# Mutations in a nanobody directed at Killer protein

The surface of Killer protein that the nanobody covers is built from the target's N-terminal segment, two helices and an adjoining strand, and it mixes hydrophobic, polar and charged side chains. All structures and binding effects described here come from computation, and none is a laboratory measurement.

Target sequence: MAIVSFKHKGLKLFYTTGSTKAIRPDHVKKLRVILTALTSATTPDMLRAPAFKMHPLKGELTGYYSIWVNGNWRVTFRFIGTDVELVDYQDYH

Starting nanobody (VHH): QVQLVESGGGLVQAGGSLRLSCAASGFTDPPYEMAWYRQAPGKEREWVAAIWLGLGVTRYADSVKGRFTISRDNAKNTVYLQMNSLKPEDTAVYYCNVKVITDGGRTEEYWGQGTQVTVSA

Modelled complex:
Amino acid sequence: MAIVSFKHKGLKLFYTTGSTKAIRPDHVKKLRVILTALTSATTPDMLRAPAFKMHPLKGELTGYYSIWVNGNWRVTFRFIGTDVELVDYQDYH
Amino acid sequence: QVQLVESGGGLVQAGGSLRLSCAASGFTDPPYEMAWYRQAPGKEREWVAAIWLGLGVTRYADSVKGRFTISRDNAKNTVYLQMNSLKPEDTAVYYCNVKVITDGGRTEEYWGQGTQVTVSA
Repeated sequence: MAIVSFKHKGLKLFYTTGSTKAIRPDHVKKLRVILTALTSATTPDMLRAPAFKMHPLKGELTGYYSIWVNGNWRVTFRFIGTDVELVDYQDYH
Repeated sequence: QVQLVESGGGLVQAGGSLRLSCAASGFTDPPYEMAWYRQAPGKEREWVAAIWLGLGVTRYADSVKGRFTISRDNAKNTVYLQMNSLKPEDTAVYYCNVKVITDGGRTEEYWGQGTQVTVSA
């Protein structure tokens, strides 16, 4: 159970060093909660907190999950075994 | 060159305290997790405690909760394990473990050589 890779470099920097340089200030608190949950999760069921509005993605992103950050912003990721990989942070207009 | 140097092990009576240190150097990418593991004779290596450096989160194995505290020195890449109320079953070689995420996005893991902790009855 670990986050083993990131697609978003700014989120990686936040996760590894705590730097918020590439993170919207109003997202910092929520992203910390999300990343803390992702470091411990071994299954999607462990991420069912109501505030996350987590759901699986479809189509080209089948196998990925989405967690709501704020507004149109999402954290997306997938499991590889009991680990989380390819963590991304995007504005979904 | 990556180096992990553990120190602070030794012999102590049950109920006593020890403080382990792990100094990490030579990393190209900053460590994001530092952890302690231990291995008693004839047993598998087990996780003891971890600290996620960016998140500031700490976690402990149930067997050490309330007795052990992991902490860091922000000015140095050094992590400590304060071990209080030691029991004979805490006798083990204690290993420092460090994880980084490379520029290529992969996790790399490094181990120290270990420091012996012996708790006498």

Residues are numbered sequentially along each chain, not by an antibody scheme, and belong to the nanobody unless marked as the target's. Each mutant is made from and compared with the parent, the best design up to that point. The first parent is the starting nanobody, which cannot be placed reliably on the target.

## 1. L55→Q/T107→M

Against the parent, L55→Q/T107→M is predicted to lose on binding. It puts a polar amide in place of a hydrophobic CDR2 side chain and a long, nonpolar methionine in place of a CDR3 threonine. Neither design docks reliably, and the effects of the two mutations cannot be separated.

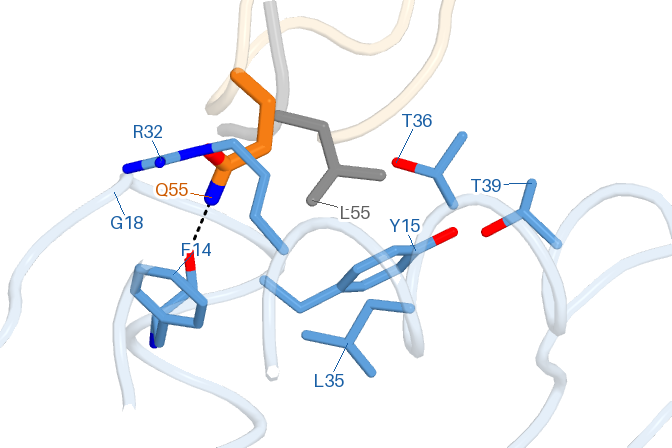
L55→Q near target F14, Y15 and L35, with the old side chain in gray, the new one in orange and target residues in blue. Dashes in these pictures mark polar contacts in a single prediction; the discussion ignores those that don't recur across predictions.

## 2. L53→F/T107→D

Computationally, the nanobody carrying L53→F/T107→D binds less well than the parent. CDR2 gains an aromatic ring and CDR3 a negative charge. The binding mode remains uncertain, and either mutation could be responsible.

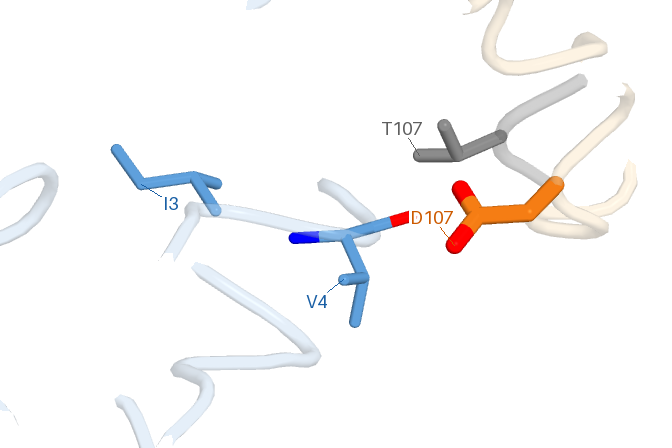
T107→D near target I3 and V4.

## 3. K99→R

The K99→R mutant is expected to show binding on par with the parent. Arginine preserves the positive charge at this CDR3 position while spreading it over a broader group. No dependable contact can be assigned to either side chain, and the parent is kept.

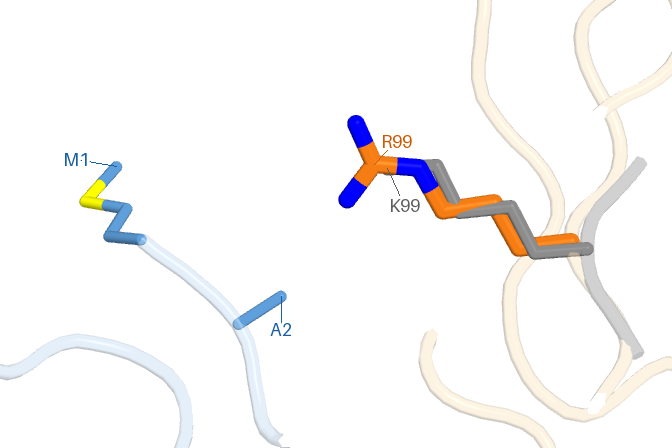
K99→R near target M1 and A2.

## 4. R59→S

Compared with the parent, R59→S weakens predicted binding. Serine removes both the charge and the reach of this CDR2 arginine. Either may matter, but the pose is too uncertain to say.

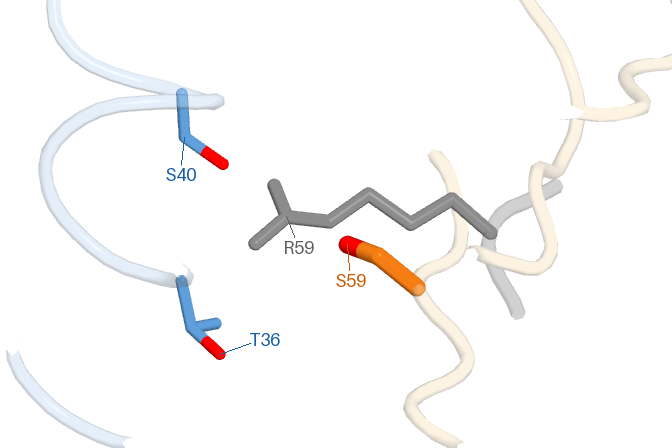
R59→S near target T36 and S40.

## 5. I101→L

In the model, the nanobody with I101→L binds comparably to the parent. This CDR3 mutation moves the side-chain branch while conserving size and hydrophobicity, which may explain the tolerance. Docking is still unresolved, and I101 stays.

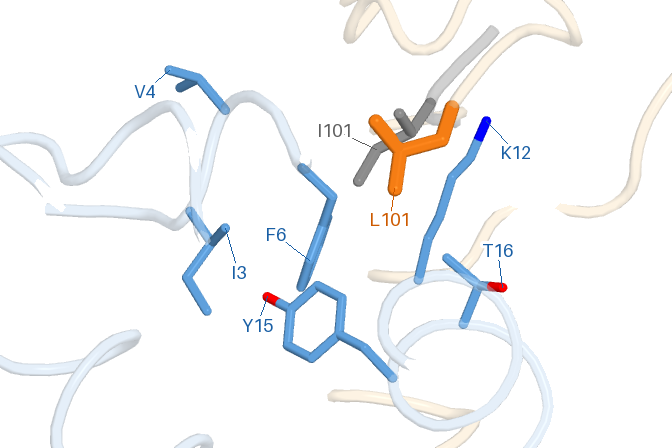
I101→L near target F6, K12 and Y15.

## 6. V57→I

The V57→I mutant is expected to bind about as well as the parent. It adds one carbon to a branched hydrophobic residue in CDR2, without yielding a reliable pose, and is not carried forward.

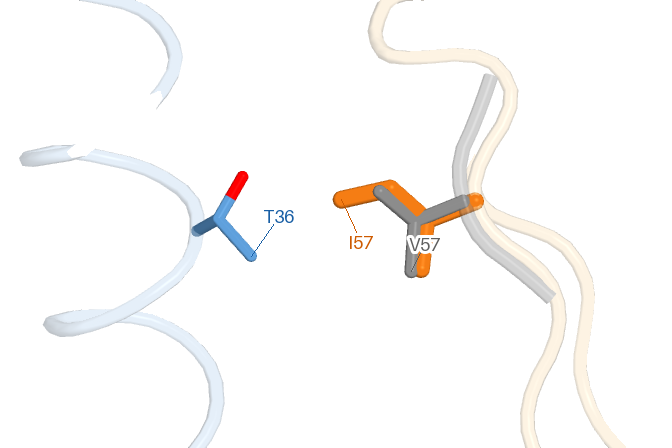
V57→I near target T36.

## 7. G54→Y

Against the parent, G54→Y likely loses in computed binding. Tyrosine adds bulk to CDR2 and restricts a backbone that glycine leaves flexible. Both are plausible costs, although there are no trustworthy contacts to distinguish them.

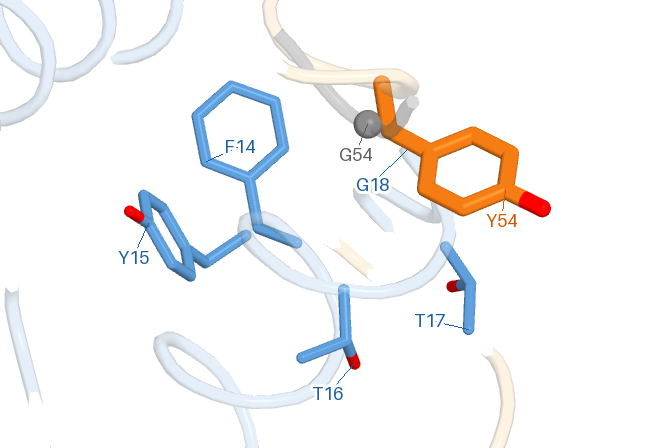
G54→Y near target Y15, T16 and T17.

## 8. I101→V

Computationally, the nanobody carrying I101→V compares unfavorably with the parent. Valine is one carbon smaller than both isoleucine and the tolerated leucine, so this position may need a minimum of hydrophobic bulk. The inference is tentative because the pose remains unsettled.

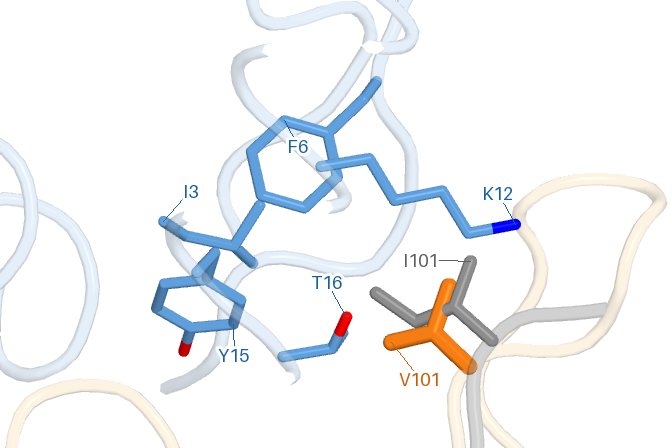
I101→V near target F6, K12 and Y15.

## 9. E33→Y

The E33→Y mutant is predicted to bind more strongly than the parent. An uncharged aromatic ring replaces a carboxylate in CDR1, but it makes no consistent contact with the target, so direct interactions do not explain the gain. Removing a charge that is costly to bury is one possibility. This mutant becomes the parent.

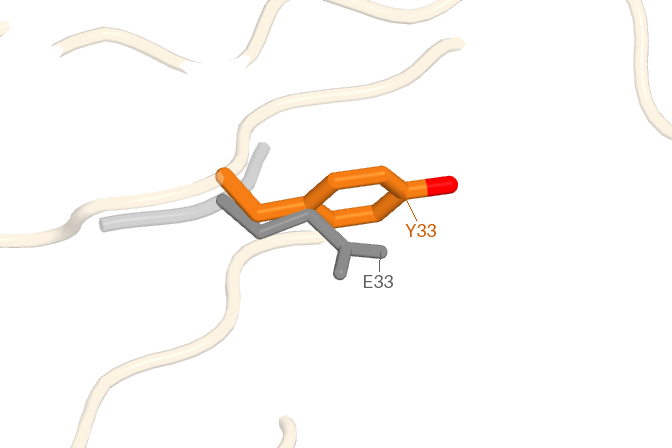
E33→Y, with no target residue close enough to be drawn.

## 10. W52→A/T107→S

Against the parent, W52→A/T107→S wins by a wide margin in predicted binding. In CDR2, W52 lies against target Y15 and T39 and hydrogen-bonds to the latter, whereas A52 keeps only the contact with target Y15. In CDR3, T107 merely grazes target I3 and V4, whereas S107 rests on target V4 and forms a backbone-to-backbone hydrogen bond with it.

Elsewhere, Y33 gains a hydrogen bond to the backbone of target M1 and packs against target A2, and framework W47 meets target M1. I101 loses its contacts with target F6 and Y15. The smaller side chains may let the nanobody settle against the target's N-terminal segment, though neither mutation can be credited alone. Both join Y33 in the new parent.

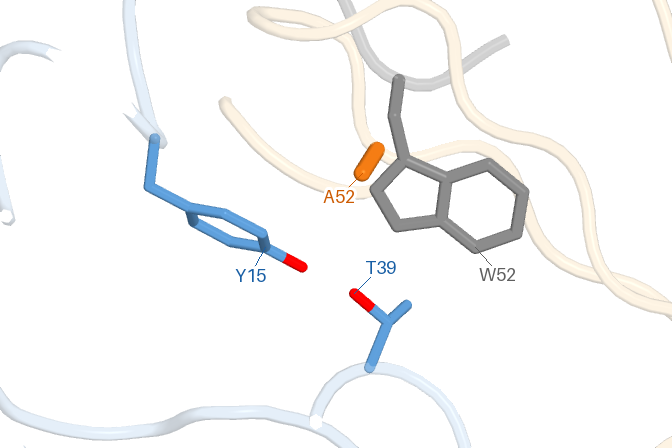
W52→A near target Y15 and T39.

## 11. I101→Y

In the model, the nanobody with I101→Y binds far less well than the parent. I101 rests against target K12. Tyrosine keeps that contact, reaches target V4, F6 and T16, and hydrogen-bonds to the backbone of target I3. However, Y32 loses its packing on target T16, and the T102 backbone loses its hydrogen bond to target K12.

The ring appears to make its contacts at the expense of its neighbors. Together with the earlier leucine and valine mutants, this suggests that a medium-sized aliphatic residue suits the position.

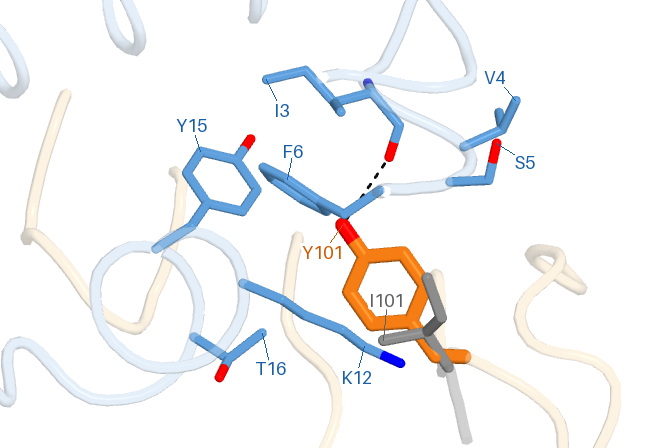
I101→Y near target I3, V4, F6, K12 and T16.

## 12. A52→L

The A52→L mutant is expected to show much weaker binding than the parent. Leucine retains alanine's contact with target Y15 and adds target T39, while I101 picks up target F6. The hydrogen bond from Y33 to the target M1 backbone is lost, as is the packing of L55 on target L35.

Like tryptophan, leucine reaches target T39 in a complex that lacks this Y33 hydrogen bond. Bulk at position 52 may therefore hold the surrounding residues away from their partners.

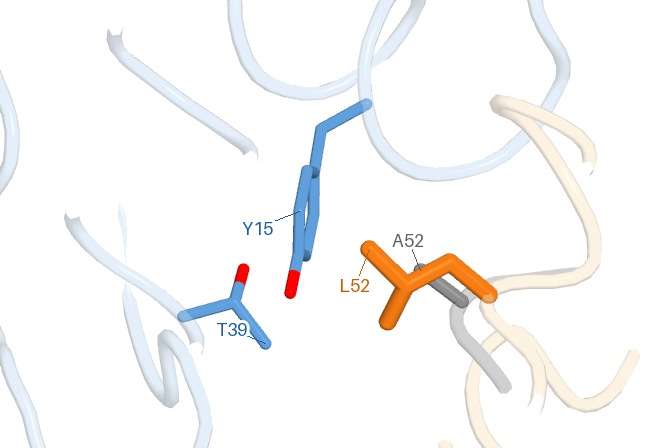
A52→L near target Y15 and T39.

## 13. G54→F

Against the parent, G54→F loses heavily in modelled binding. Glycine only brushes target residues Y15 through G18, whereas phenylalanine packs against target T16 and T17. I101 and the G105 backbone also gain contacts with target F6, but A52 parts from target Y15 and L55 from target F14.

The ring seems to displace CDR2 from the target's aromatic residues. Tyrosine was also unfavorable here, consistent with a need for glycine's small size or backbone freedom.

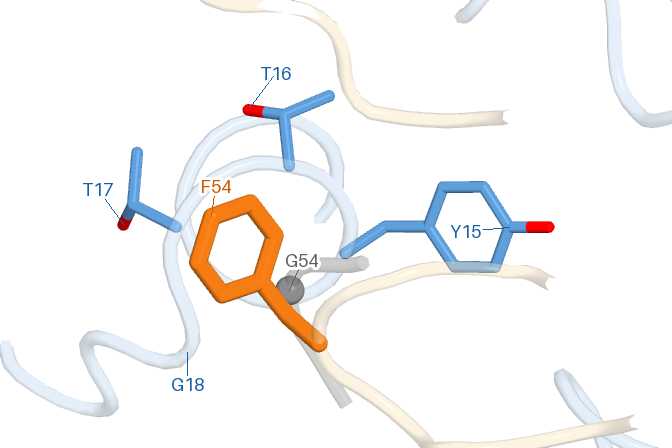
G54→F near target Y15, T16, T17 and G18.

## 14. L55→Q

Computationally, the nanobody carrying L55→Q alone binds far more weakly than the parent. L55 sits on a hydrophobic patch formed by target F14, Y15 and L35, and with glutamine in its place the complex no longer has a reliable pose. An amide is probably a poor match for this patch, since burying it sacrifices hydrogen bonds to water. The same mutation may have contributed to the loss in mutant 1.

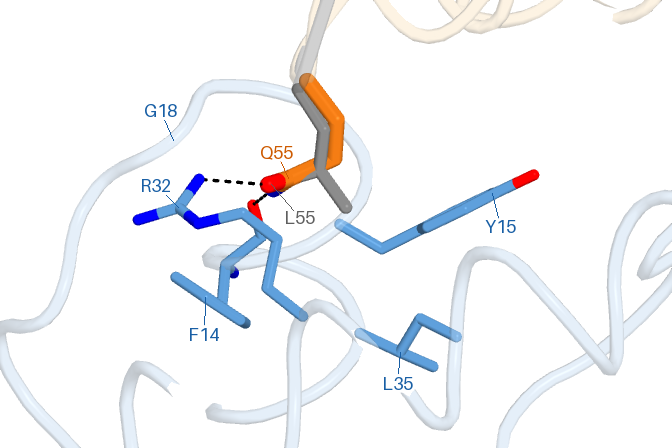
L55→Q near target F14, Y15, R32 and L35.

## 15. R106→V

The R106→V mutant is predicted to bind much less strongly than the parent. R106 in CDR3 forms a salt bridge with target E85, while valine makes no persistent target contact. Y32 loses its hydrogen bond to the target I3 backbone and its packing on target Y15, and K99 leaves target A2.

A new salt bridge from K99 to target D83 and contacts of I101 with target F6 and Y15 do not compensate. The loss may reflect both the missing charge pair and a wider shift of the interface.

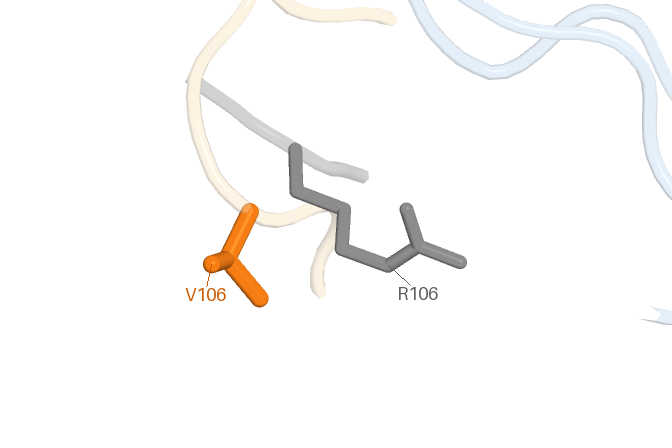
R106→V, with the old binder laid onto the new pose and no target residue close enough to be drawn.

## 16. Y33→W

Relative to the parent, Y33→W brings a large drop in predicted binding. Tryptophan preserves the packing on target A2 and adds target T39, and I101 gains target F6, but the hydrogen bond to the target M1 backbone disappears. Tyrosine seems to offer the right combination of ring size and a well-placed hydroxyl, which neither tryptophan nor the original glutamate provides.

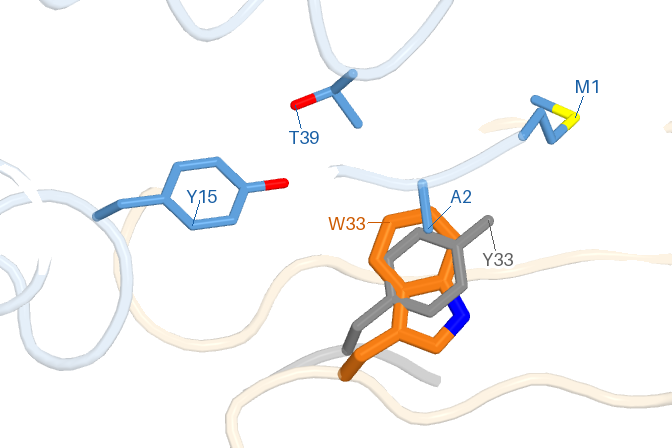
Y33→W near target M1, A2 and T39.

## 17. K99→R

In the model, the nanobody with K99→R binds better than the parent. Arginine maintains lysine's packing on target A2 and adds a salt bridge with target D83. Its longer side chain plausibly serves both partners at once, whereas the lysine in mutant 15 reaches one but leaves the other.

The same mutation was neutral in mutant 3, so its benefit may depend on an interface that is already well positioned. It is carried forward.

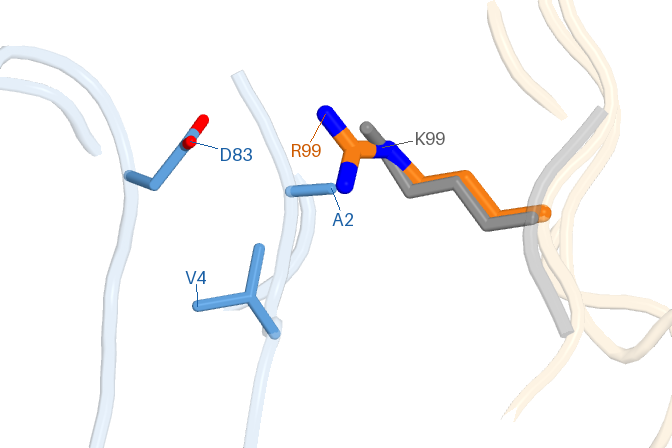
K99→R near target A2, V4 and D83.

## The resulting design

The best design carries E33→Y/W52→A/K99→R/T107→S. Its predicted binding is far better than that of the starting nanobody, and its interface is modelled with confidence.

Final sequence: QVQLVESGGGLVQAGGSLRLSCAASGFTDPPYYMAWYRQAPGKEREWVAAIALGLGVTRYADSVKGRFTISRDNAKNTVYLQMNSLKPEDTAVYYCNVRVITDGGRSEEYWGQGTQVTVSA

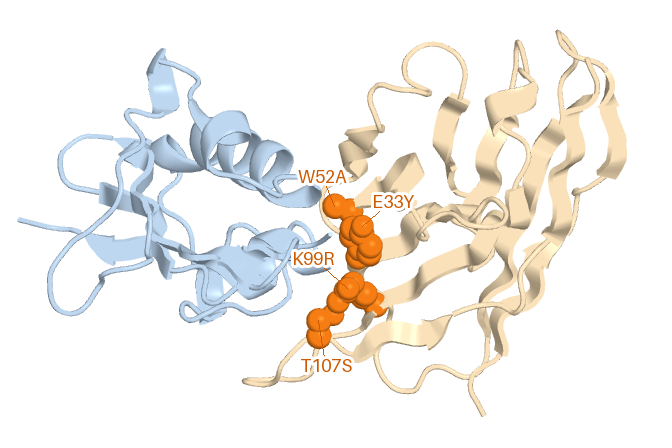
The whole final complex, with the target in pale blue, the nanobody in pale orange and the side chains that differ from the start as orange spheres.

## What this target wants from a binder

The predictions favor a binder that holds the target's N-terminal backbone with hydrogen bonds. Y33 and framework Y37 engage target M1, Y32 engages target I3, and the S107 backbone pairs with target V4, while W47 packs on target M1 and S40. Tyrosine is the preferred residue at position 33. Serine at 107 is supported only in combination with A52.

On the helices, the predictions favor hydrophobic L55 against target F14, Y15 and L35, with small residues at 52 and 54 beside it. V57 covers target T36, and the long R59 side chain reaches target T39 and S40. Position 101 suits a medium-sized aliphatic residue against target K12, which also hydrogen-bonds to the T102 backbone. Arginine is favored at 99, opposite target D83, and at 106, whose salt bridge with target E85 appears in an earlier parent but is not among the final design's modelled contacts.

The changes to avoid are added bulk at 52, aromatic rings at 54 or 101, tryptophan at 33, glutamine at 55, and shortening of the side chains at 59, 101 or 106. In these models, extra contacts from a larger side chain repeatedly fail to pay for the hydrogen bonds and packing lost around it.